Mutations in a nanobody designed against an EthD domain-containing protein

The target was an EthD domain-containing protein from Actinomycetes, and the sequence used may represent one domain of it. The site combined a helical surface bearing several basic side chains with an adjoining, largely hydrophobic patch formed by helix and strand residues. Every structure and binding outcome described here came from computation rather than experiment.

Target sequence: MSYQISVCYGTPDDPAAFDEYYRTTHVPLAAKVPGLAGLSWGKCRSLDGSEPQFYAVAQLRFATEADLQQALASPEMKAAGKDVRNFATGGASMFVQQLESPLS

Starting binder, a nanobody (VHH) of 125 residues: QVQLQESGGGLVQAGGSLRLSCAASGHTSHTEGMGWFRQAPGKEREFVGAIRWSSGSTSYADSVKDRFTISRDNAKNTVYLEMNNLKPEDTAVYYCAATDSFYFAYYLADQYDYWGQGTQVTVSS

Predicted complex (target, then binder):
């Protein structure tokens, strides 16, 4: 089993500025977090064409609970977390999952 | 720079109630979360509960769940810990802590950058 931190971002005041900052500044900070098995993000769209609940969602994946706990305690995670206020003008929320993979 | 000052500690009989306060001053606009920790003599500091500032969402250690409540007063930059149905094992120095990191693991003391000096809570049997 693997573990994931998901981060959900609300609609920012300036979406183009969010996208550029996130890609060029925030992602490199997040990529320094120790023990990452994966890092992904993408902008959301609703299947019915309406405005999605979240503007963008990111995933930080870890192979084990130990890797997740080491990452959460790391100075790199703290630094990435302090950077969120620099771009997430529409707010952010996060949660952790232990992933089940029935088809893998 | 954030400064934290706890108050409201004291002696209370088992089954009683107490409210602790944590007043924050300094650069508080970047605070992402605040937590309460406690330490009994000869024991390691343990997590009590935390609040995420933006949402008001709270989390608690199992040992205090349903007995303790965290709330905030934005106008006073103050967080409260309401402690009900107190037990002798709740006796400890209670510390308030704060972080400006969004990714803080609320139960890990190392994630908090700012700490108060502590207030003693003593629960007599």
């Amino acid at each position: 089993m693997s573990y994931q931190i998901s981060v959900c971002y609300g609609t920012p005041d300036d979406p183009a500025a969010f996208d550029e900052y996130y890609r060029t500044t925030h992602v490199p900070l997040a990529a320094k977090v120790p023990g990452l098995a994966g890092l992904s993000w993408g902008k959301c769209r609703s299947l019915d064409g309406s405005e999605p609940q979240f503007y963008a969602v990111a995933q930080l994946r870890f192979a084990t609970e130990a890797d997740l706990q080491q990452a959460l305690a790391s100075p790199e995670m703290k630094a990435a977390g302090k950077d969120v206020r620099n771009f997430a003008t529409g707010g952010a929320s996060m949660f952790v999952q232990q992933l089940e993979s029935p088809l893998s | 720079q954030v400064q934290l000052q706890e108050s409201g500690g004291g002696l209370v009989q088992a089954g009683g109630s107490l409210r602790l306060s944590c007043a924050a001053s300094g650069h508080t606009s970047h605070t992402e979360g605040m937590g309460w920790f406690r330490q009994a003599p000869g024991k390691e500091r343990e997590f009590v509960g935390a609040i995420r500032w933006s949402s008001g969402s709270t989390s608690y250690a199992d040992s205090v769940k349903d007995r303790f409540t965290i709330s905030r007063d934005n106008a006073k930059n103050t967080v409260y810990l309401e402690m009900n149905n107190l037990k002798p094992e709740d006796t400890a120095v209670y510390y308030c802590a704060a972080t400006d990191s969004f990714y803080f693991a609320y139960y890990l003391a190392d994630q908090y950058d700012y700490w108060g000096q502590g207030t003693q809570v003593t629960v007599s049997s």

Residues were numbered sequentially along each chain, without an antibody numbering scheme. In the starting model, the binder engaged the target mainly through CDR3. Its Phe102 and Tyr103 lay against the patch around target Val7, Val84 and Met94, while its Asp100 and Asp113 paired with the basic group of Lys78, Lys82 and Arg85. From CDR1, His30 also reached target Arg85. Each variant was made from, and compared with, the best binder up to that point, called the parent sequence.

D100W with F102S seemed to diminish predicted affinity greatly. Binder Asp100 had formed salt bridges with target Lys82 and Arg85, and binder Phe102 had packed against target Val7, Gly81, Val84, Ala92, Ser93 and Met94. The variant could not be placed reliably on the target. Losing either the complementary charge or the aromatic ring could have been responsible, and the pair was discarded.

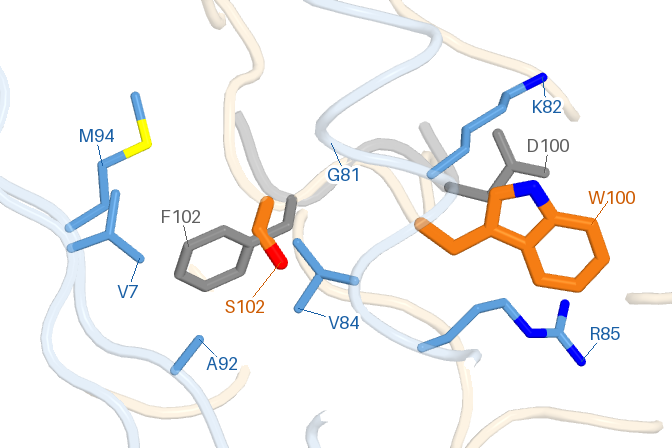
D100W and F102S, with old side chains in gray, new ones in orange and target residues, including Lys82, Val84, Arg85 and Met94, in blue. Only one of the repeated predictions is pictured each time, with dashes for its possible hydrogen bonds; some don't hold up in repeat predictions, and the text doesn't count them.

D100E was worth a look because it improved predicted binding. Glu100 kept the salt bridge to target Arg85 and still rested against Lys82, although the salt bridge to Lys82 and the backbone hydrogen bond to Arg85 were gone. Further along CDR3, Leu108 gained contact with target Leu72, and Gln111 gained hydrogen bonds to the backbone of target Ala73 and Ser74. The longer acidic side chain may have let the loop settle more favorably while preserving its charge. D100E was carried forward.

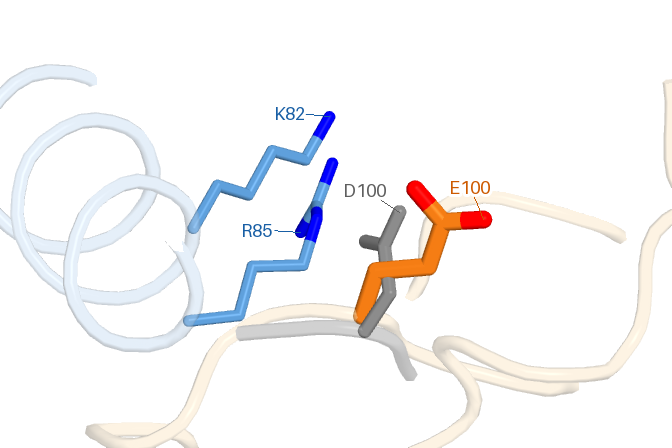
D100E beside target Lys82 and Arg85.

The computed interface for D110E with Q111E was likely far worse than that of the parent sequence. Binder Asp110 had bonded through its backbone to target Lys78, and binder Gln111 had hydrogen-bonded to the backbone of target Leu72, Ala73 and Ser74. No dependable arrangement emerged for the variant, and it was dropped. Glutamate cannot donate hydrogen bonds to backbone carbonyls as glutamine does, which offered a plausible explanation, though Q111E was not tested alone.

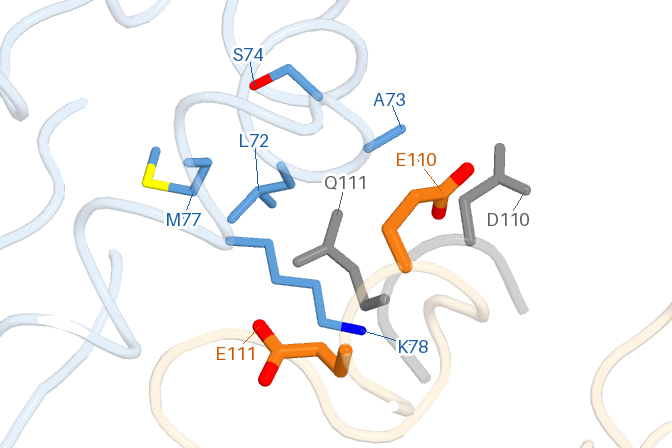
D110E and Q111E with target Leu72, Ala73, Ser74, Met77 and Lys78.

In terms of predicted binding, S101Y made the binder far inferior to the parent sequence. Ser101, in CDR3, had sat close against target Lys78 and Gly81 and hydrogen-bonded to the Lys78 backbone. With tyrosine there, the binder had no well-defined position on the target. The space beside the helix was probably too tight for an aromatic ring, and serine was retained.

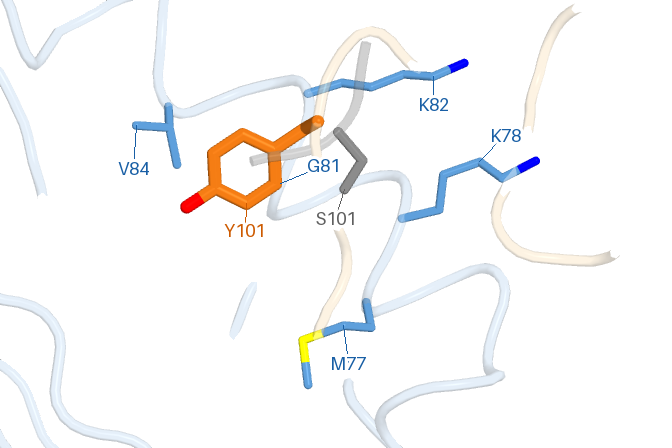
S101Y laid onto the pose of the parent sequence, with target Met77, Lys78, Gly81, Lys82 and Val84.

Set against the parent sequence, F102W was predicted to bind more strongly. Trp102 preserved the main-chain hydrogen bond with target Gly81 and the packing on Val84, Ala92, Ser93 and Met94. Packing on Gly81 lapsed, as did the salt bridge between binder Glu100 and target Arg85. Since no new partner appeared, the contacts alone did not explain the gain, though the larger indole may have covered the hydrophobic patch more fully. F102W joined the parent sequence.

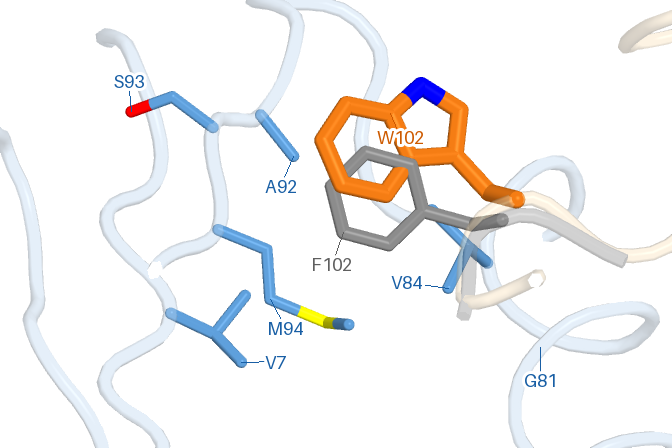
F102W among target Val7, Gly81, Val84, Ala92, Ser93 and Met94.

The expected effect of Y106L with D110E was weaker binding. Neither tyrosine nor leucine at CDR3 position 106 made lasting contact with the target, and Glu110 kept the backbone hydrogen bond to target Lys78 that aspartate had made. Binder Gln111 lost its bond to the backbone of target Ala73, suggesting a small shift in the loop. The pair was not adopted.

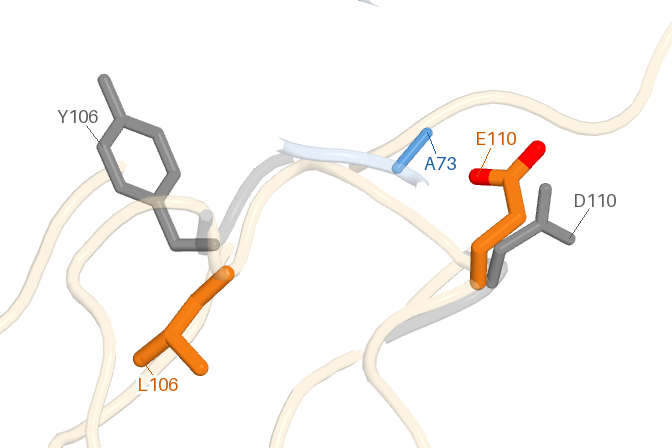
Y106L and D110E, shown with target Ala73.

Y106L alone seemed to reduce predicted affinity sharply. Position 106 again had no persistent target partner before or after the mutation, so direct contacts did not account for the loss. The tyrosine may have supported the shape of CDR3 in this parent sequence, which stayed unchanged. The milder decline of the preceding variant hinted that D110E had offset part of the cost.

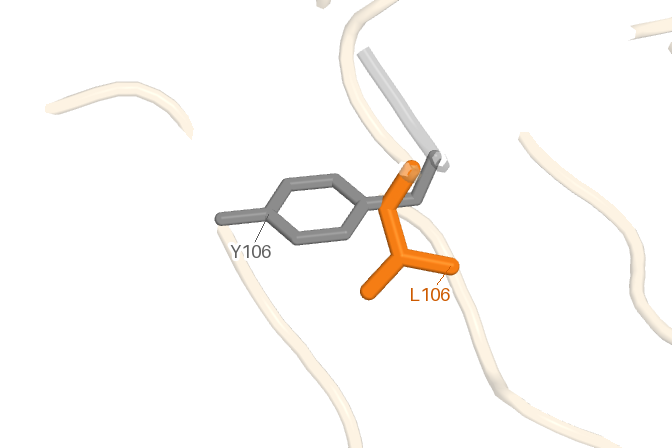
Y106L, with no target residue near enough to be drawn.

F104A with D110E merited attention because it improved modelled binding. CDR3 position 104 made no sustained target contact as either phenylalanine or alanine, and position 110 kept its backbone bond to target Lys78. The differences lay elsewhere: binder Trp102 reached target Gly91, the backbone of binder Tyr112 bonded to target Lys78, and binder Asp113 packed against target Lys82. Binder Tyr107 lost its hydrogen bond to target Gln69. This pattern suggested a resettling of the loop that could not be credited to either mutation alone. Both were carried forward.

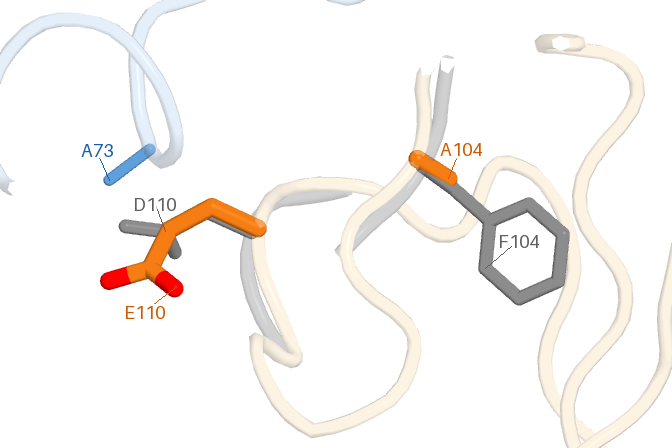
F104A and D110E, shown with target Ala73.

For Y107P, the computed interface was likely about equal to that of the parent sequence. Binder Tyr107 by now only grazed target Gln69 and Leu72, and proline made no consistent contact. The ring apparently contributed little at this edge of the site, but with no gain from replacing it, tyrosine stayed.

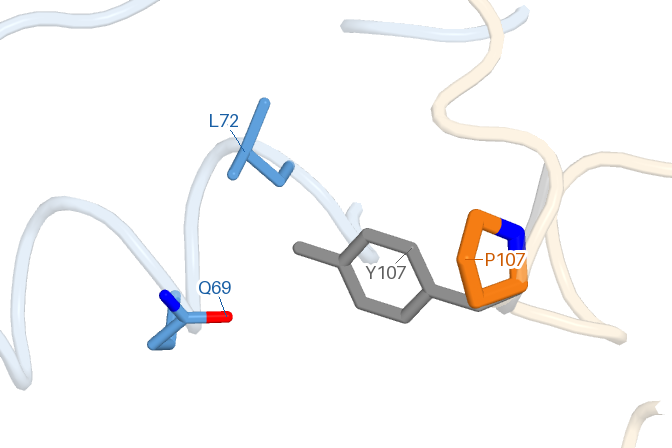
Y107P near target Gln69 and Leu72.

As for binding the target, W102A with Q111L was predicted to leave the binder far inferior to the parent sequence. Ala102 kept the main-chain bond with target Gly81 and touched Val84, but no longer reached Gly91 or Ala92. Leu111 lay against target Ala73 and Lys78 without the glutamine's hydrogen bonds to the target backbone. Binder Tyr112 also lost its bond to target Lys78, and binder Asp113 its packing on target Lys82. Reduced hydrophobic coverage and lost hydrogen bonds were both plausible causes, and neither mutation was kept.

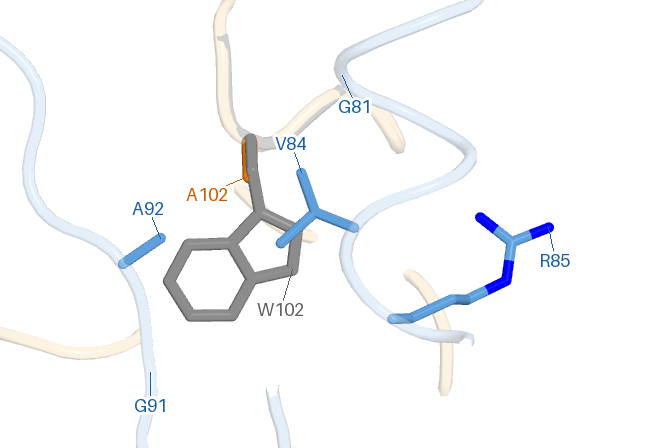
W102A with target Gly81, Val84, Arg85, Gly91 and Ala92.

W102L with Y107A, compared with the parent sequence, gave much weaker predicted binding. Leu102 held the bond with target Gly81 and the packing on Val84 and Ala92, but fell short of Gly91. Ala107 gave up the marginal contacts with target Gln69 and Leu72, and the bond from binder Tyr112 to target Lys78 disappeared. Because position 107 had tolerated proline, loss of the tryptophan was the likelier cause, suggesting that position 102 needed a broad ring as well as hydrophobicity. The variant was set aside.

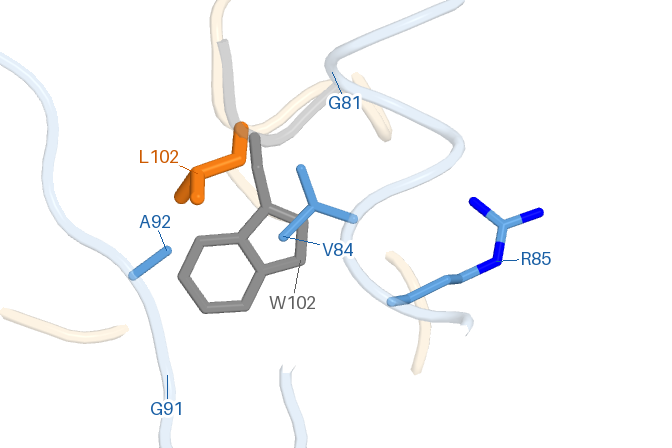
W102L with target Gly81, Val84, Arg85, Gly91 and Ala92.

The predicted effect of Y106L with A109Q was that binding became stronger. Neither CDR3 position engaged the target steadily before or after, and binder Tyr112 lost its backbone bond to target Lys78, so the contacts left the gain unexplained. Y106L had been unfavorable earlier, but it now accompanied Gln109 in a loop already carrying Ala104 and Glu110. Its effect may have depended on those neighbors, or A109Q may have outweighed it. Both mutations entered the parent sequence.

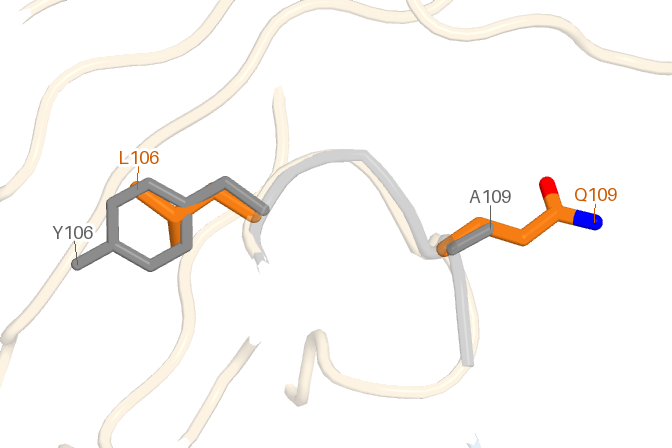
Y106L and A109Q, with no target residue close enough to be shown.

Y107Q seemed to leave predicted affinity essentially intact. The faint contacts of binder Tyr107 with target Gln69 and Leu72 vanished, and glutamine formed nothing stable in their place. As with proline, the result suggested that this side chain mattered little, and the parent sequence was retained.

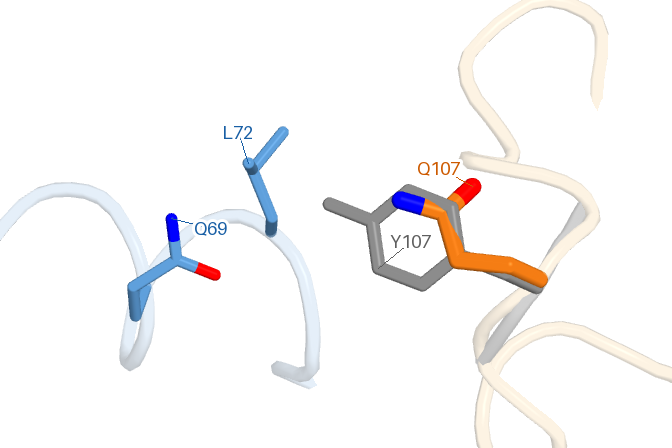
Y107Q near target Gln69 and Leu72.

Y103I with D113N was worth a look because it severely impaired predicted binding. Binder Tyr103 had packed against target Val7, His26, Met77, Ala80, Gly81, Val84 and Met94 while hydrogen-bonding to Tyr9 and His26. Isoleucine kept only the packing on Val7, Met77, Gly81 and Met94. Binder Asp113 had formed salt bridges with target Lys78 and Lys82, whereas neutral asparagine merely brushed Lys78. In addition, binder Glu100 switched its salt bridge from target Arg85, which it had regained in this parent sequence, to Lys82, and binder Ser101 lost its hold on target Lys78. The losses of a well-fitted ring and of a charge could not be separated, and the pair was rejected.

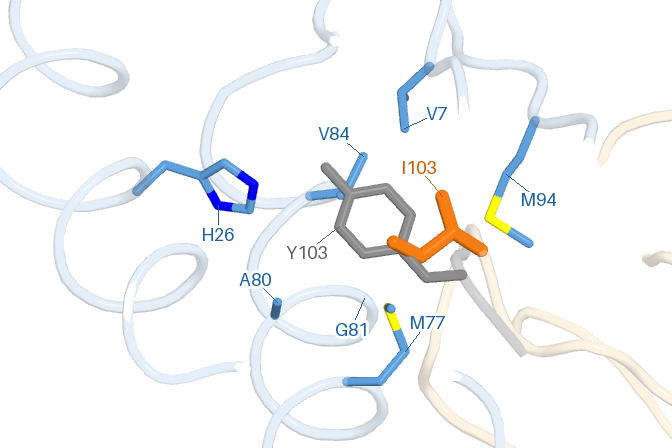
Y103I among target Val7, His26, Met77, Ala80, Gly81, Val84 and Met94.

The modelled interface for H30Y was probably on a level with that of the parent sequence. In CDR1, His30 had both packed against and hydrogen-bonded to target Arg85, and tyrosine kept only the packing. Meanwhile, binder Tyr112 recovered its backbone bond to target Lys78. Either ring appeared able to lie against the arginine, and histidine remained in place.

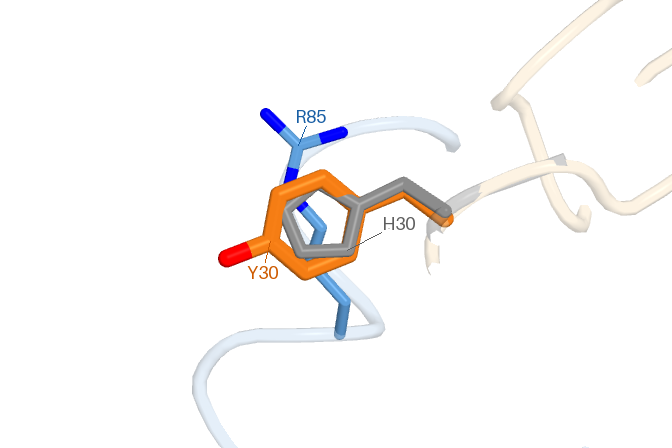
H30Y beside target Arg85.

In terms of expected binding, Q111W left the binder far below the parent sequence. Tryptophan packed against target Leu72, Met77 and Lys78 and bonded to the Leu72 backbone, but lacked the glutamine's bonds to Ala73 and Ser74. Binder Tyr103 lost its hydrogen bonds to target Tyr9 and His26, and binder Ser101 its packing on target Lys78. New hydrogen bonds from binder Glu100 and Trp102 to target Arg85 and Ala92, respectively, did not compensate. The bulky ring probably displaced the loop, and the mutation was not kept.

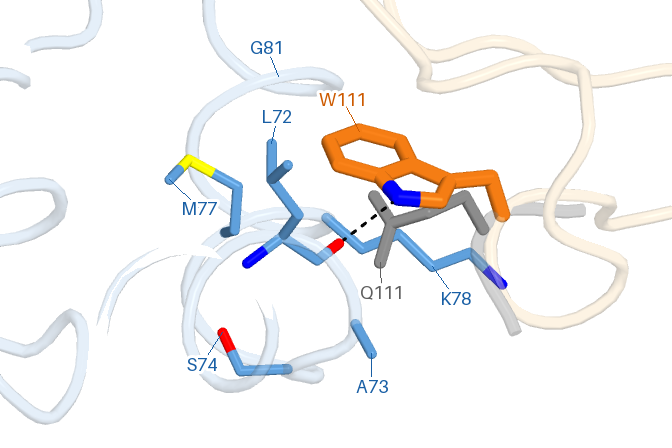
Q111W with target Leu72, Ala73, Ser74, Met77, Lys78 and Gly81.

S101Y, tried again and compared with the current parent sequence, gave far weaker predicted binding. Binder Ser101 had still been tucked against target Lys78 and Gly81, bonded to the Lys78 backbone, and the tyrosine variant again yielded no trustworthy complex. The intervening mutations had apparently opened no room here, and serine was kept.

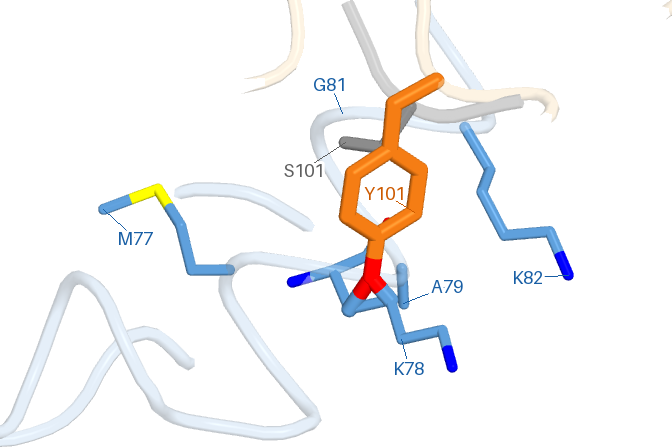
S101Y superimposed on the pose of the parent sequence, with target Met77, Lys78, Ala79, Gly81 and Lys82.

The best design overall carried D100E, F102W, F104A, Y106L, A109Q and D110E, all in CDR3. It was predicted to bind far better than the starting nanobody, and its interface was modelled with confidence.

Final sequence: QVQLQESGGGLVQAGGSLRLSCAASGHTSHTEGMGWFRQAPGKEREFVGAIRWSSGSTSYADSVKDRFTISRDNAKNTVYLEMNNLKPEDTAVYYCAATESWYAALYLQEQYDYWGQGTQVTVSS

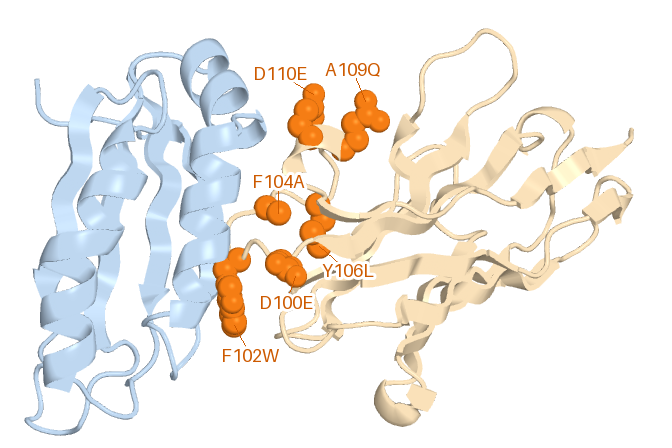
The whole final complex, with the target in pale blue, the binder in pale orange and side chains that differ from the start as orange spheres.

Taken together, the predictions favored a binder with two aromatic residues on the target's hydrophobic patch: tryptophan at 102, covering target Val84, Gly91 and Ala92, and tyrosine at 103, combining broad packing with hydrogen bonds to target Tyr9 and His26. Along the helical surface, they favored a small serine at binder position 101 and a glutamine at 111 able to bond to the target backbone from Leu72 to Ser74, with binder Leu108 packing nearby. Acidic side chains suited the basic residues, with binder Glu100 facing target Arg85 and binder Asp113 facing target Lys78 and Lys82. Binder position 30 accepted histidine or tyrosine, and 107 accepted proline or glutamine. Positions 104, 106 and 109, like the side chain at 110, seemed to act indirectly, so their mutations were supported only in the combinations retained. The predictions argued against bulk at 101, a small or aliphatic residue at 102 and replacement of Gln111, and against variants that removed the tyrosine at 103 or the charge at 100 or 113, although several of these cautions rested on paired mutations.